Design review of a nanobody against a bacterial ABM domain-containing protein

Target, the ABM domain-containing protein: MPVTLINVFSVPHTKEAEFVQWWQEVKEHITKQEGFISGKFHTSIKPDSKFNYINVALWENEEVYWKAYEKSVTPMKAKLGELGVEMTPALYHVAFEY

Starting nanobody (VHH): QVQLQESGGGLVQPGGSLRLSCAASGFTDITKYESWVRQAPGEGREWVSSIYAVGGTTYYADSVKGRFTIARDNVKNTLYLLMDSLKSDDTAVYYCAKIAIVVDTNELIVYWGQGTQVTVSS

The two are predicted to dock like this:
Amino acid sequence: MPVTLINVFSVPHTKEAEFVQWWQEVKEHITKQEGFISGKFHTSIKPDSKFNYINVALWENEEVYWKAYEKSVTPMKAKLGELGVEMTPALYHVAFEY
Amino acid sequence: QVQLQESGGGLVQPGGSLRLSCAASGFTDITKYESWVRQAPGEGREWVSSIYAVGGTTYYADSVKGRFTIARDNVKNTLYLLMDSLKSDDTAVYYCAKIAIVVDTNELIVYWGQGTQVTVSS
């Protein structure tokens, strides 16, 4: 059963350019991993949003997502620490469609 | 395509002033955020100032607050950094950066300039 990844980021306004560049590097790798279906990466309209970047993606199942995370995200996490970025990924099922 | 080109750097004495410019060309993108970042010899990059397109909100590093002003000319598609009361510690290569939304794809893209040298010396 497919799962929805929602990953929320709190990115310091001092490091937004570096963060977007980081995402472009991660995106190039993670979208090639087994089980990736689709995704949309969002940026806040206003600068004062608590989570100014949000990734929403569809994966075939939980196991393939975490395998892809370990291959594509984990090696690049040190850079996020340098940027002061907080990241909170979690997996969800669709509860209602409308 | 968008290209960024900084200009206005140079050699100045302490207490002097400079205005840096960052001109964008090849425009099809919607600007979200622009910033100035500097790098002194042997040091990492240091954020200097940012401006957001929505609301025009500006931010400054403590080290430059009250001395530097970031501004944007939307007609010329040009970002400025007005630098007053320059100190030797301000010596660095200054880079502009832009986060934009590419109209055709709705994707974010980051552009970096090539940098302009500012040297504050007696």
């Amino acid at each position: 059963m497919p799962v929805t990844l929602i990953n929320v980021f709190s990115v310091p306004h001092t490091k937004e350019a570096e963060f977007v560049q980081w995402w472009q590097e991660v995106k190039e790798h993670i979208t090639k991993q087994e089980g990736f279906i689709s995704g949309k990466f969002h940026t806040s309209i206003k600068p004062d949003s608590k989570f100014n970047y949000i990734n929403v993606a569809l994966w075939e199942n939980e196991e393939v997502y975490w395998k892809a995370y370990e291959k594509s995200v984990t090696p690049m996490k040190a850079k996020l620490g340098e940027l002061g970025v907080e990241m909170t990924p979690a997996l969800y099922h669709v509860a209602f469609e409308y | 395509q968008v290209q960024l080109q900084e200009s206005g750097g140079g050699l100045v004495q302490p207490g002097g002033s400079l205005r840096l410019s960052c001109a964008a060309s090849g425009f099809t993108d919607i600007t979200k955020y622009e910033s100035w970042v500097r790098q002194a010899p042997g040091e990492g990059r240091e954020w200097v100032s940012s401006i957001y397109a929505v609301g025009g909100t500006t931010y400054y590093a403590d080290s430059v607050k009250g001395r530097f002003t970031i501004a944007r000319d939307n007609v010329k598609n040009t970002l400025y950094l007005l630098m007053d009361s320059l100190k030797s510690d301000d010596t660095a290569v200054y880079y502009c950066a832009k986060i934009a939304i590419v109209v055709d794809t709705n994707e974010l893209i980051v552009y970096w300039g090539q940098g302009t040298q500012v040297t504050v010396s007696s």

The site on the target combined a helix face (Glu16, Ala17, Val20, Gln21, Gln24), strand residues including Phe41, Thr43 and Tyr53, and loops carrying His13, Thr14 and Ser44 through Pro47. Numbering is sequential along each chain and follows no antibody scheme. Every complex was modelled and every binding outcome predicted from those models, with nothing measured. Each round mutated the incumbent, the best nanobody up to that point.

Round 1 combined Tyr33Asn in CDR1 with Leu108His and Val110Ile in CDR3. Tyr33 had hydrogen-bonded to the target's His13 backbone and rested on its Glu16. Leu108 had lain against target Val20, Thr43 and Tyr53, and Val110 against target Ala17 and Val20. The variant was predicted to bind far more weakly and could not be placed with confidence. A polar histidine may have suited that largely nonpolar patch poorly, but its effect was not isolated.

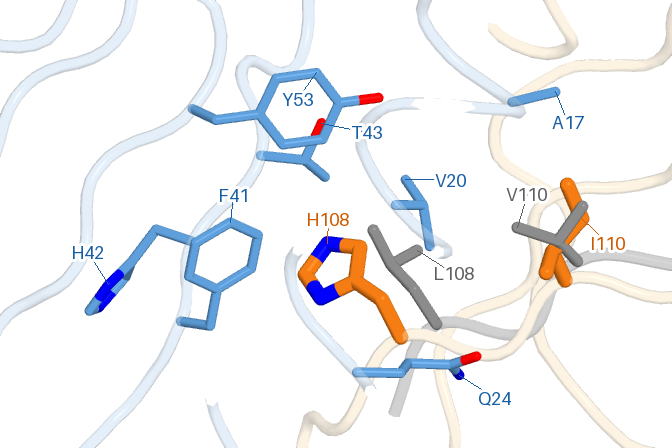
Leu108His and Val110Ile near target Ala17, Val20, Thr43 and Tyr53, with old side chains gray, new ones orange and target residues blue. Each close-up shows one of several predicted models, with close polar atoms joined by dashes; only those that persist from model to model count as bonds in the text.

Round 2 tried Tyr59Ile, Leu108Ile and Val110Ile. Tyr59, in CDR2, had leaned on target His13, while the two CDR3 residues shared target Val20. Predicted binding fell sharply, and no reliable pose emerged. Both CDR3 changes kept their hydrophobic character, so altered shape there, or the missing ring at 59, may have been responsible.

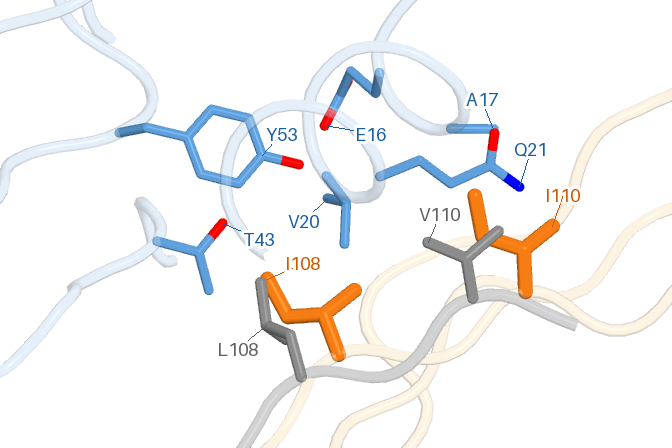
Leu108Ile and Val110Ile beside target Ala17, Val20, Thr43 and Tyr53.

Round 3 made Tyr33Ser alone, removing the ring that reached target His13 and Glu16. This design was predicted to bind more tightly and became the incumbent. Ser33 had no lasting contact with the target. Binder Ile99 also left target Val20, and framework Trp112 left target Ala17 and Glu18. These losses did not explain the gain, though the bulky tyrosine may have been awkward to accommodate.

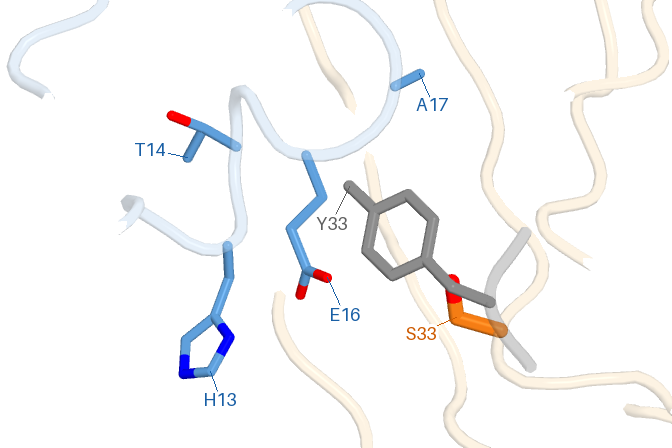
Tyr33Ser beside target His13, Thr14, Glu16 and Ala17.

Round 4 introduced Lys32Asn in CDR1 with Tyr52Phe and Thr57Pro in CDR2. Lys32 had formed a salt bridge with target Glu16 and a hydrogen bond to target Thr43. Tyr52 had hydrogen-bonded to target His13 and Glu16 and, like Thr57, touched target Pro47. The prediction was for much weaker binding, with no trustworthy pose. Removing both a positive charge and a hydroxyl from around the target's glutamate was a plausible cause, as was backbone strain from proline.

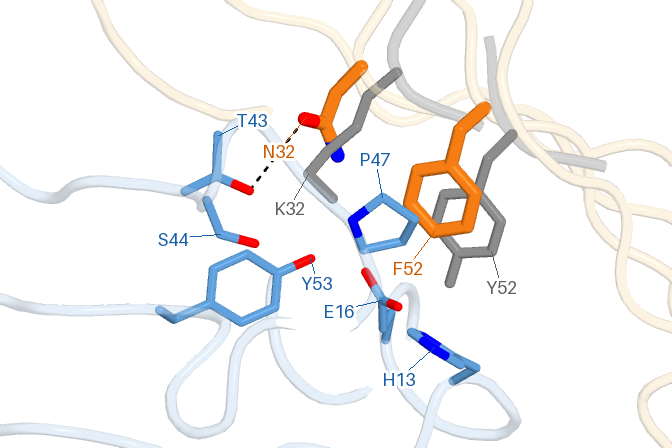
Tyr52Phe and Lys32Asn with target His13, Glu16, Thr43 and Pro47.

Round 5 paired Tyr52Trp with Ile99Leu and Glu107Asp in CDR3. Tyr52 had bridged target His13, Glu16 and Pro47, Ile99 had touched target Glu16, and Glu107 had made a salt bridge with target Lys27. The variant was predicted to bind more weakly. Trp52 spread over target His13, Glu16, Lys46 and Pro47 without the tyrosine's hydrogen bonds, Leu99 stayed on Glu16, and the shorter Asp107 scarcely reached Lys27. The lost polar interactions probably outweighed a new hydrogen bond from binder Lys32 to target Tyr53.

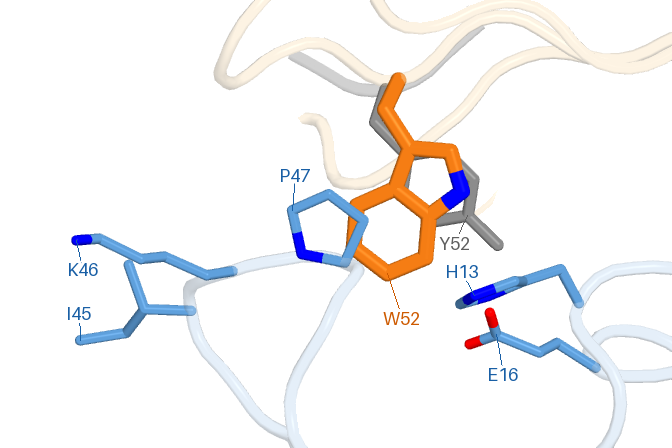
Tyr52Trp among target His13, Glu16, Lys46 and Pro47.

Round 6 brought Ser33Gln together with Ala53Pro and Gly55Asp in CDR2. None of the old residues had held a steady contact. Predicted binding tightened, and all three mutations were carried forward. Gln33 hydrogen-bonded to the target's His13 backbone, Asp55 settled on target Pro47, and binder Lys32 gained hydrogen bonds to target Ser44. Glutamine may have restored the original tyrosine's bond with less bulk, while Pro53, itself without a steady contact, may have stiffened CDR2. Their contributions could not be separated.

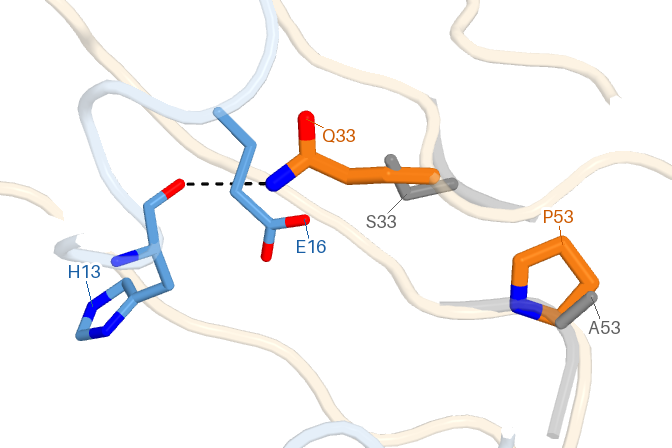
Ser33Gln and Ala53Pro with target His13 and Glu16.

Round 7 applied Gln33Ala, Pro53Ala and Asp55Gly, replacing the proline and the side chains that met target His13 and Pro47. The result was predicted to bind more weakly. None of the new residues engaged the target consistently. Binder Val54 picked up target Ile45, but binder Thr57 left Pro47 and binder Lys32 lost a bond to target Ser44. This supported the previous round's mutations as a group without singling one out.

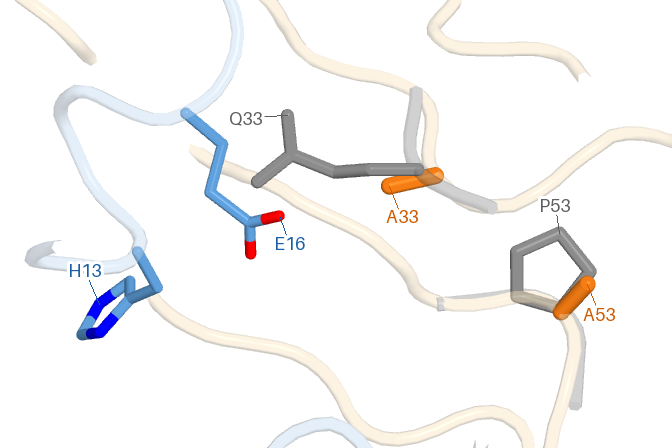
Gln33Ala and Pro53Ala with target His13 and Glu16.

Round 8 made Ile99Val, Ile101Val and Val110Ile in CDR3. Ile99 had covered target Glu16 and Ala17, Ile101 had grazed target Thr43, and Val110 had sat on target Ala17, Val20 and Gln21. Modelled binding was far weaker. Val99 and Ile110 each kept only Ala17, Val101 remained marginal, and binder Leu108 gained target Phe41. The helix face seemed to demand a close match in shape, beyond simple hydrophobicity.

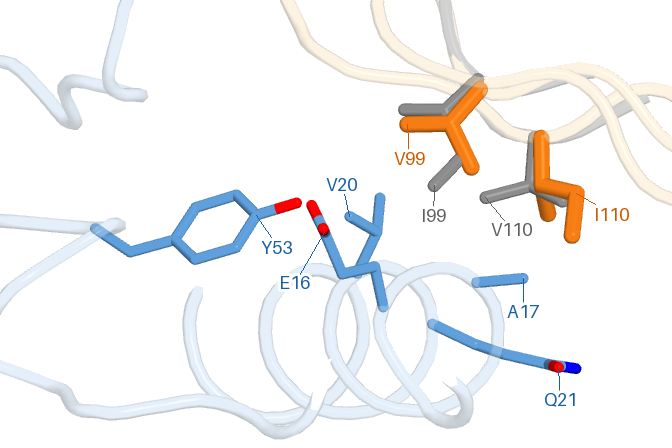
Val110Ile and Ile99Val against target Glu16, Ala17, Val20 and Gln21.

Round 9 tested Lys32Gln, Leu108Val and Ile109Ser. Lys32 had hydrogen-bonded to target Thr43 and Ser44. Leu108 had covered target Val20, Thr43 and Tyr53, with its backbone bonded to target Gln24, which Ile109 brushed. The variant was predicted to bind much more weakly. Gln32 kept the bonds to Thr43 and the Ser44 backbone only, while Val108 reached target Phe41 but lost Tyr53 and Gln24. A shorter reach at 108 and the missing charge at 32 were likely costs, despite some added packing on the helix.

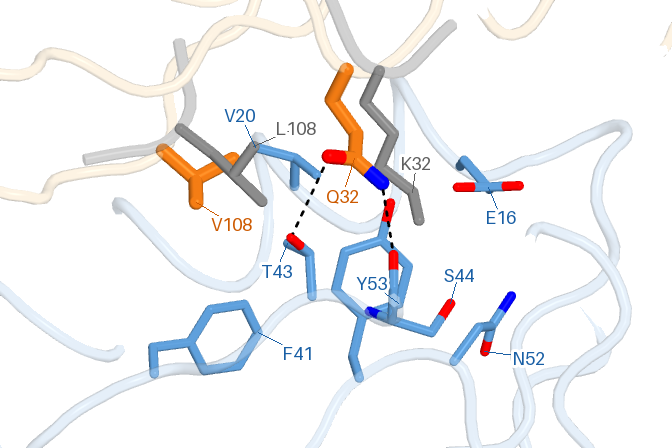
Lys32Gln and Leu108Val with target Glu16, Val20, Phe41, Thr43, Ser44 and Tyr53.

Round 10 combined Gln33Leu, Asp55Ile and Tyr59His. Gln33 and Tyr59 had both met target His13, and Asp55 had touched target Pro47. A large drop in predicted binding followed. Leu33 rested on target Glu16, Ile55 on target Lys46 and Pro47, and His59 on His13. Leucine could not supply glutamine's hydrogen bond, and binder Lys32 and Thr57 lost the same contacts as in round 7, so extra nonpolar surface apparently made a poor substitute.

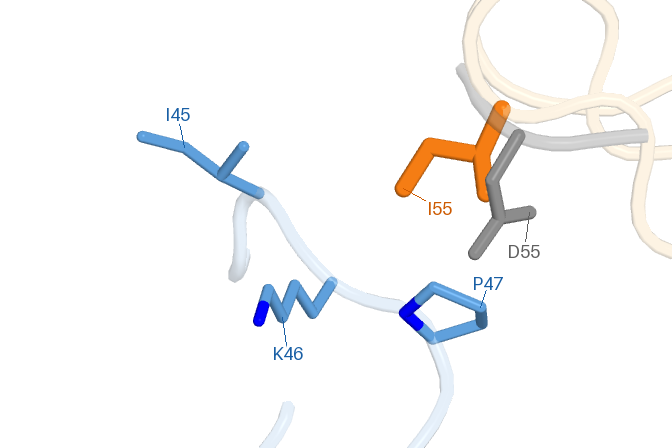
Asp55Ile beside target Ile45, Lys46 and Pro47.

Round 11 made Ile99Val, Glu107Asp and Ile109Pro. Ile99 had lain on target Glu16 and Ala17, Glu107 had paired with target Lys27, and Ile109 had skimmed target Gln24. This nanobody was predicted to bind far more weakly, and its placement was too uncertain to assign contacts. Proline may have distorted the backbone between binder Leu108 and Val110, although both other mutations had also appeared in rejected variants.

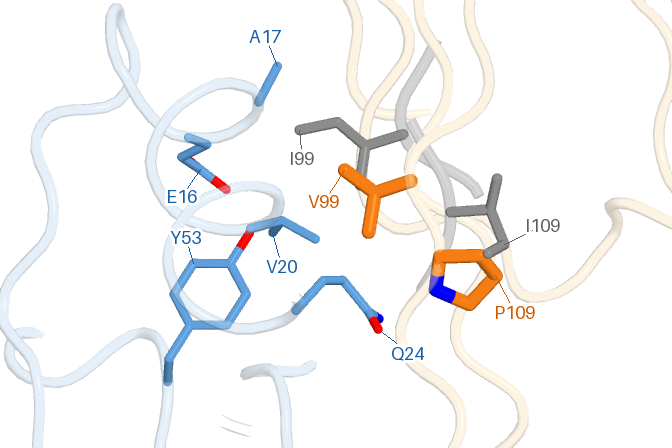
Ile99Val and Ile109Pro near target Glu16, Ala17, Val20 and Gln24.

Round 12 tried Ser50Ala and Tyr59Phe in CDR2, with Ile101Leu. Tyr59 had packed against target His13, while Ser50 and Ile101 had only grazed target His13 and Thr43, respectively. Predicted binding was essentially unchanged, and the incumbent stayed. Phe59 and Ala50 behaved like their predecessors, and Leu101 made no steady contact. His13 gained a hydrogen bond from binder Tyr52 but lost framework Trp47. The hydroxyls at 50 and 59 therefore looked dispensable.

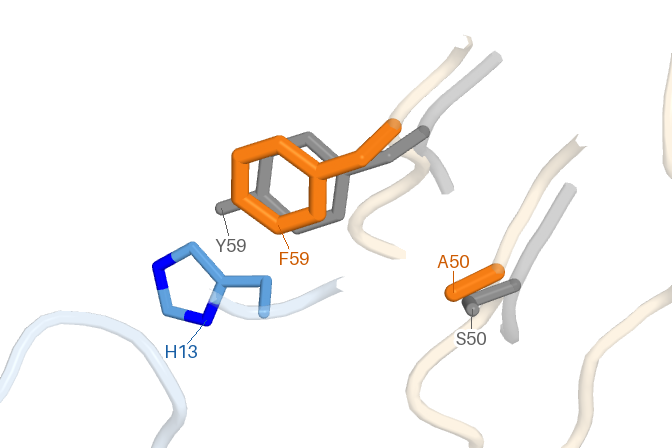
Tyr59Phe and Ser50Ala around target His13.

Round 13 made Tyr59Glu alone, exchanging the ring on target His13 for a carboxylate. It was predicted to bind about as tightly as the incumbent and was not adopted. Glu59 still lay against His13 and added a hydrogen bond, while framework Trp47 again lost that contact. The gain and loss may have cancelled, and position 59 did not appear to need a ring.

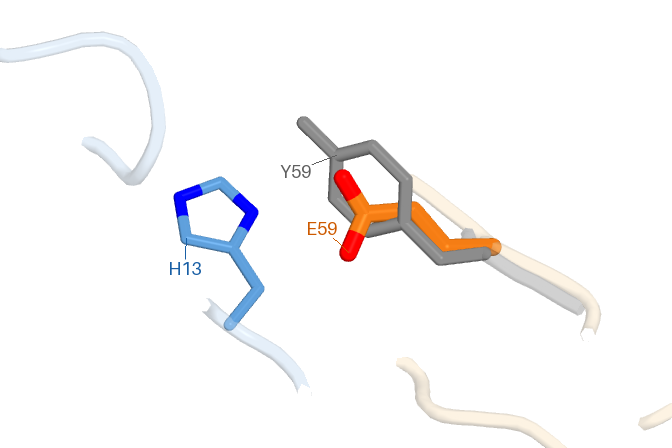
Tyr59Glu beside target His13.

Round 14 introduced Asp104Ser, Thr105Ser and Leu108Met in CDR3. The first two positions had no stable target contact, while Leu108 had occupied the patch of target Val20, Thr43 and Tyr53. The design was predicted to bind more tightly and took over as incumbent. Met108 kept that patch and the backbone bond to target Gln24, and neither serine engaged the target. Binder Glu107 lost its salt bridge, and binder Lys32 lost its packing on Thr43 and a bond to target Ser44. The contacts thus offered no clear explanation. Flexible methionine may have fitted better, or the serines may have relaxed the loop.

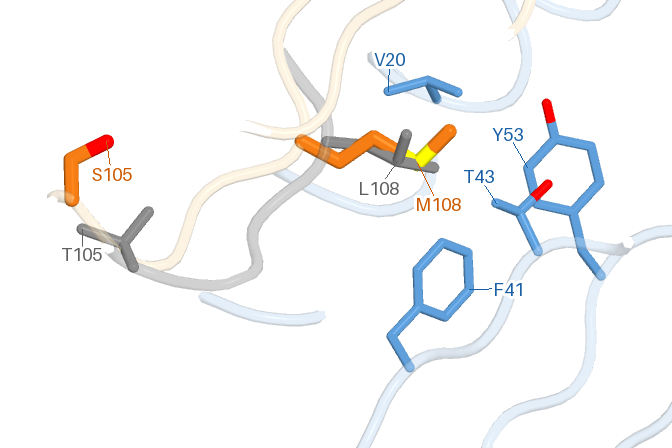
Leu108Met and Thr105Ser with target Val20, Phe41, Thr43 and Tyr53.

Round 15 tested Tyr52Phe, Val54Ile and Ile109Thr. Tyr52 had touched target His13, Glu16 and Pro47 and hydrogen-bonded to the glutamate. Val54 had met target Ile45, and Ile109 had brushed target Gln24. Binding was predicted to be much weaker. Phe52 kept His13 and Pro47 but lost Glu16 entirely, Ile54 stayed on Ile45, and Thr109 had no steady partner. The missing hydroxyl was the likeliest cause, though it was not tested alone, and the return of binder Glu107's salt bridge did not compensate.

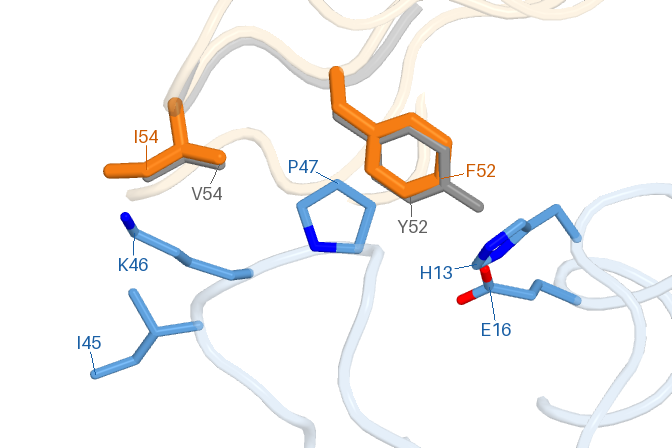
Tyr52Phe and Val54Ile with target His13, Glu16, Ile45 and Pro47.

Round 16 combined Tyr52Leu, Asp55Gly and Ile109Thr, replacing the residues that bonded to target Glu16, rested on target Pro47 and grazed target Gln24, respectively. Predicted binding weakened greatly, leaving the incumbent in place. Leu52 held target His13 and Pro47 but not Glu16, Gly55 and Thr109 made no steady contacts, and binder Thr57 left Pro47. Binder Gln33 gained a hydrogen bond to Glu16 and binder Glu107 regained its salt bridge, but these apparently could not replace the CDR2 contacts.

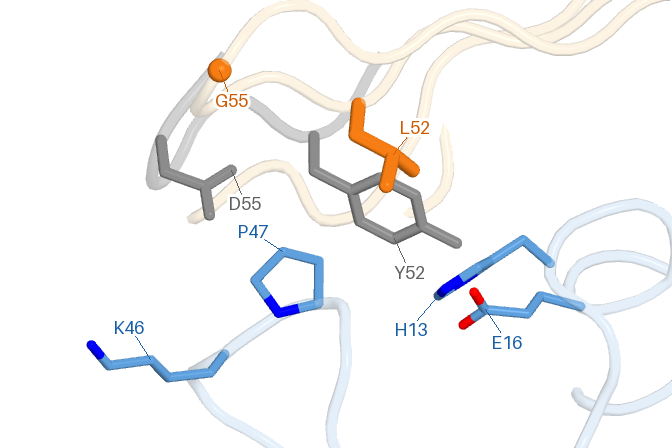
Tyr52Leu and Asp55Gly with target His13, Glu16, Lys46 and Pro47.

The best design overall came from round 14 and carried Tyr33Gln, Ala53Pro, Gly55Asp, Asp104Ser, Thr105Ser and Leu108Met. It was predicted to bind far more tightly than the starting nanobody, with a confidently modelled interface.

Final sequence: QVQLQESGGGLVQPGGSLRLSCAASGFTDITKQESWVRQAPGEGREWVSSIYPVDGTTYYADSVKGRFTIARDNVKNTLYLLMDSLKSDDTAVYYCAKIAIVVSSNEMIVYWGQGTQVTVSS

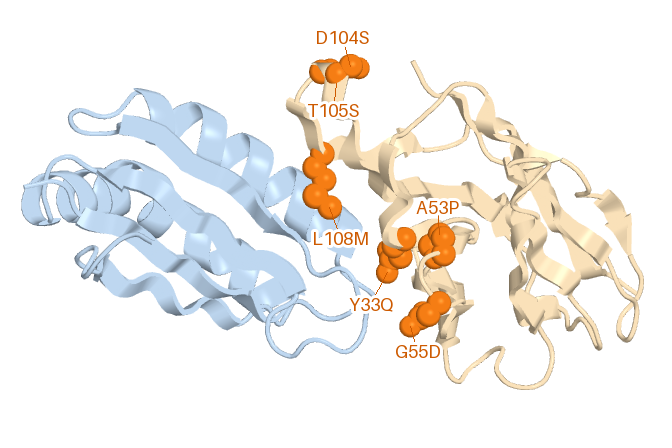
The whole final complex, with the target pale blue, the binder pale orange and side chains that differ from the start as orange spheres.

Overall, the predictions favored a binder that surrounded target His13 and Glu16 with polar partners. Lys32 supplied a positive charge and also bonded to target Thr43 and Ser44, Tyr52 offered the glutamate a hydroxyl, and Gln33 reached the histidine's backbone. They also favored closely fitted hydrophobic side chains in CDR3, with Ile99 and Val110 on the helix and methionine or leucine at 108 spanning target Val20, Thr43 and Tyr53. Binder Val54, Asp55 and Thr57 covered the target's loop at Ile45 and Pro47. Binder position 59 tolerated phenylalanine or glutamate, and the salt bridge to target Lys27 appeared optional.

The predictions argued against replacing binder Lys32 or Tyr52, keeping tyrosine at 33, placing histidine or a beta-branched residue at 108, shortening 99 or enlarging 110. Every variant that changed binder Ile109 also fared poorly, despite that residue's faint contact. Apart from the tyrosine at 33, these cautions rested on mutations made in combination, so each remained an inference about the individual position.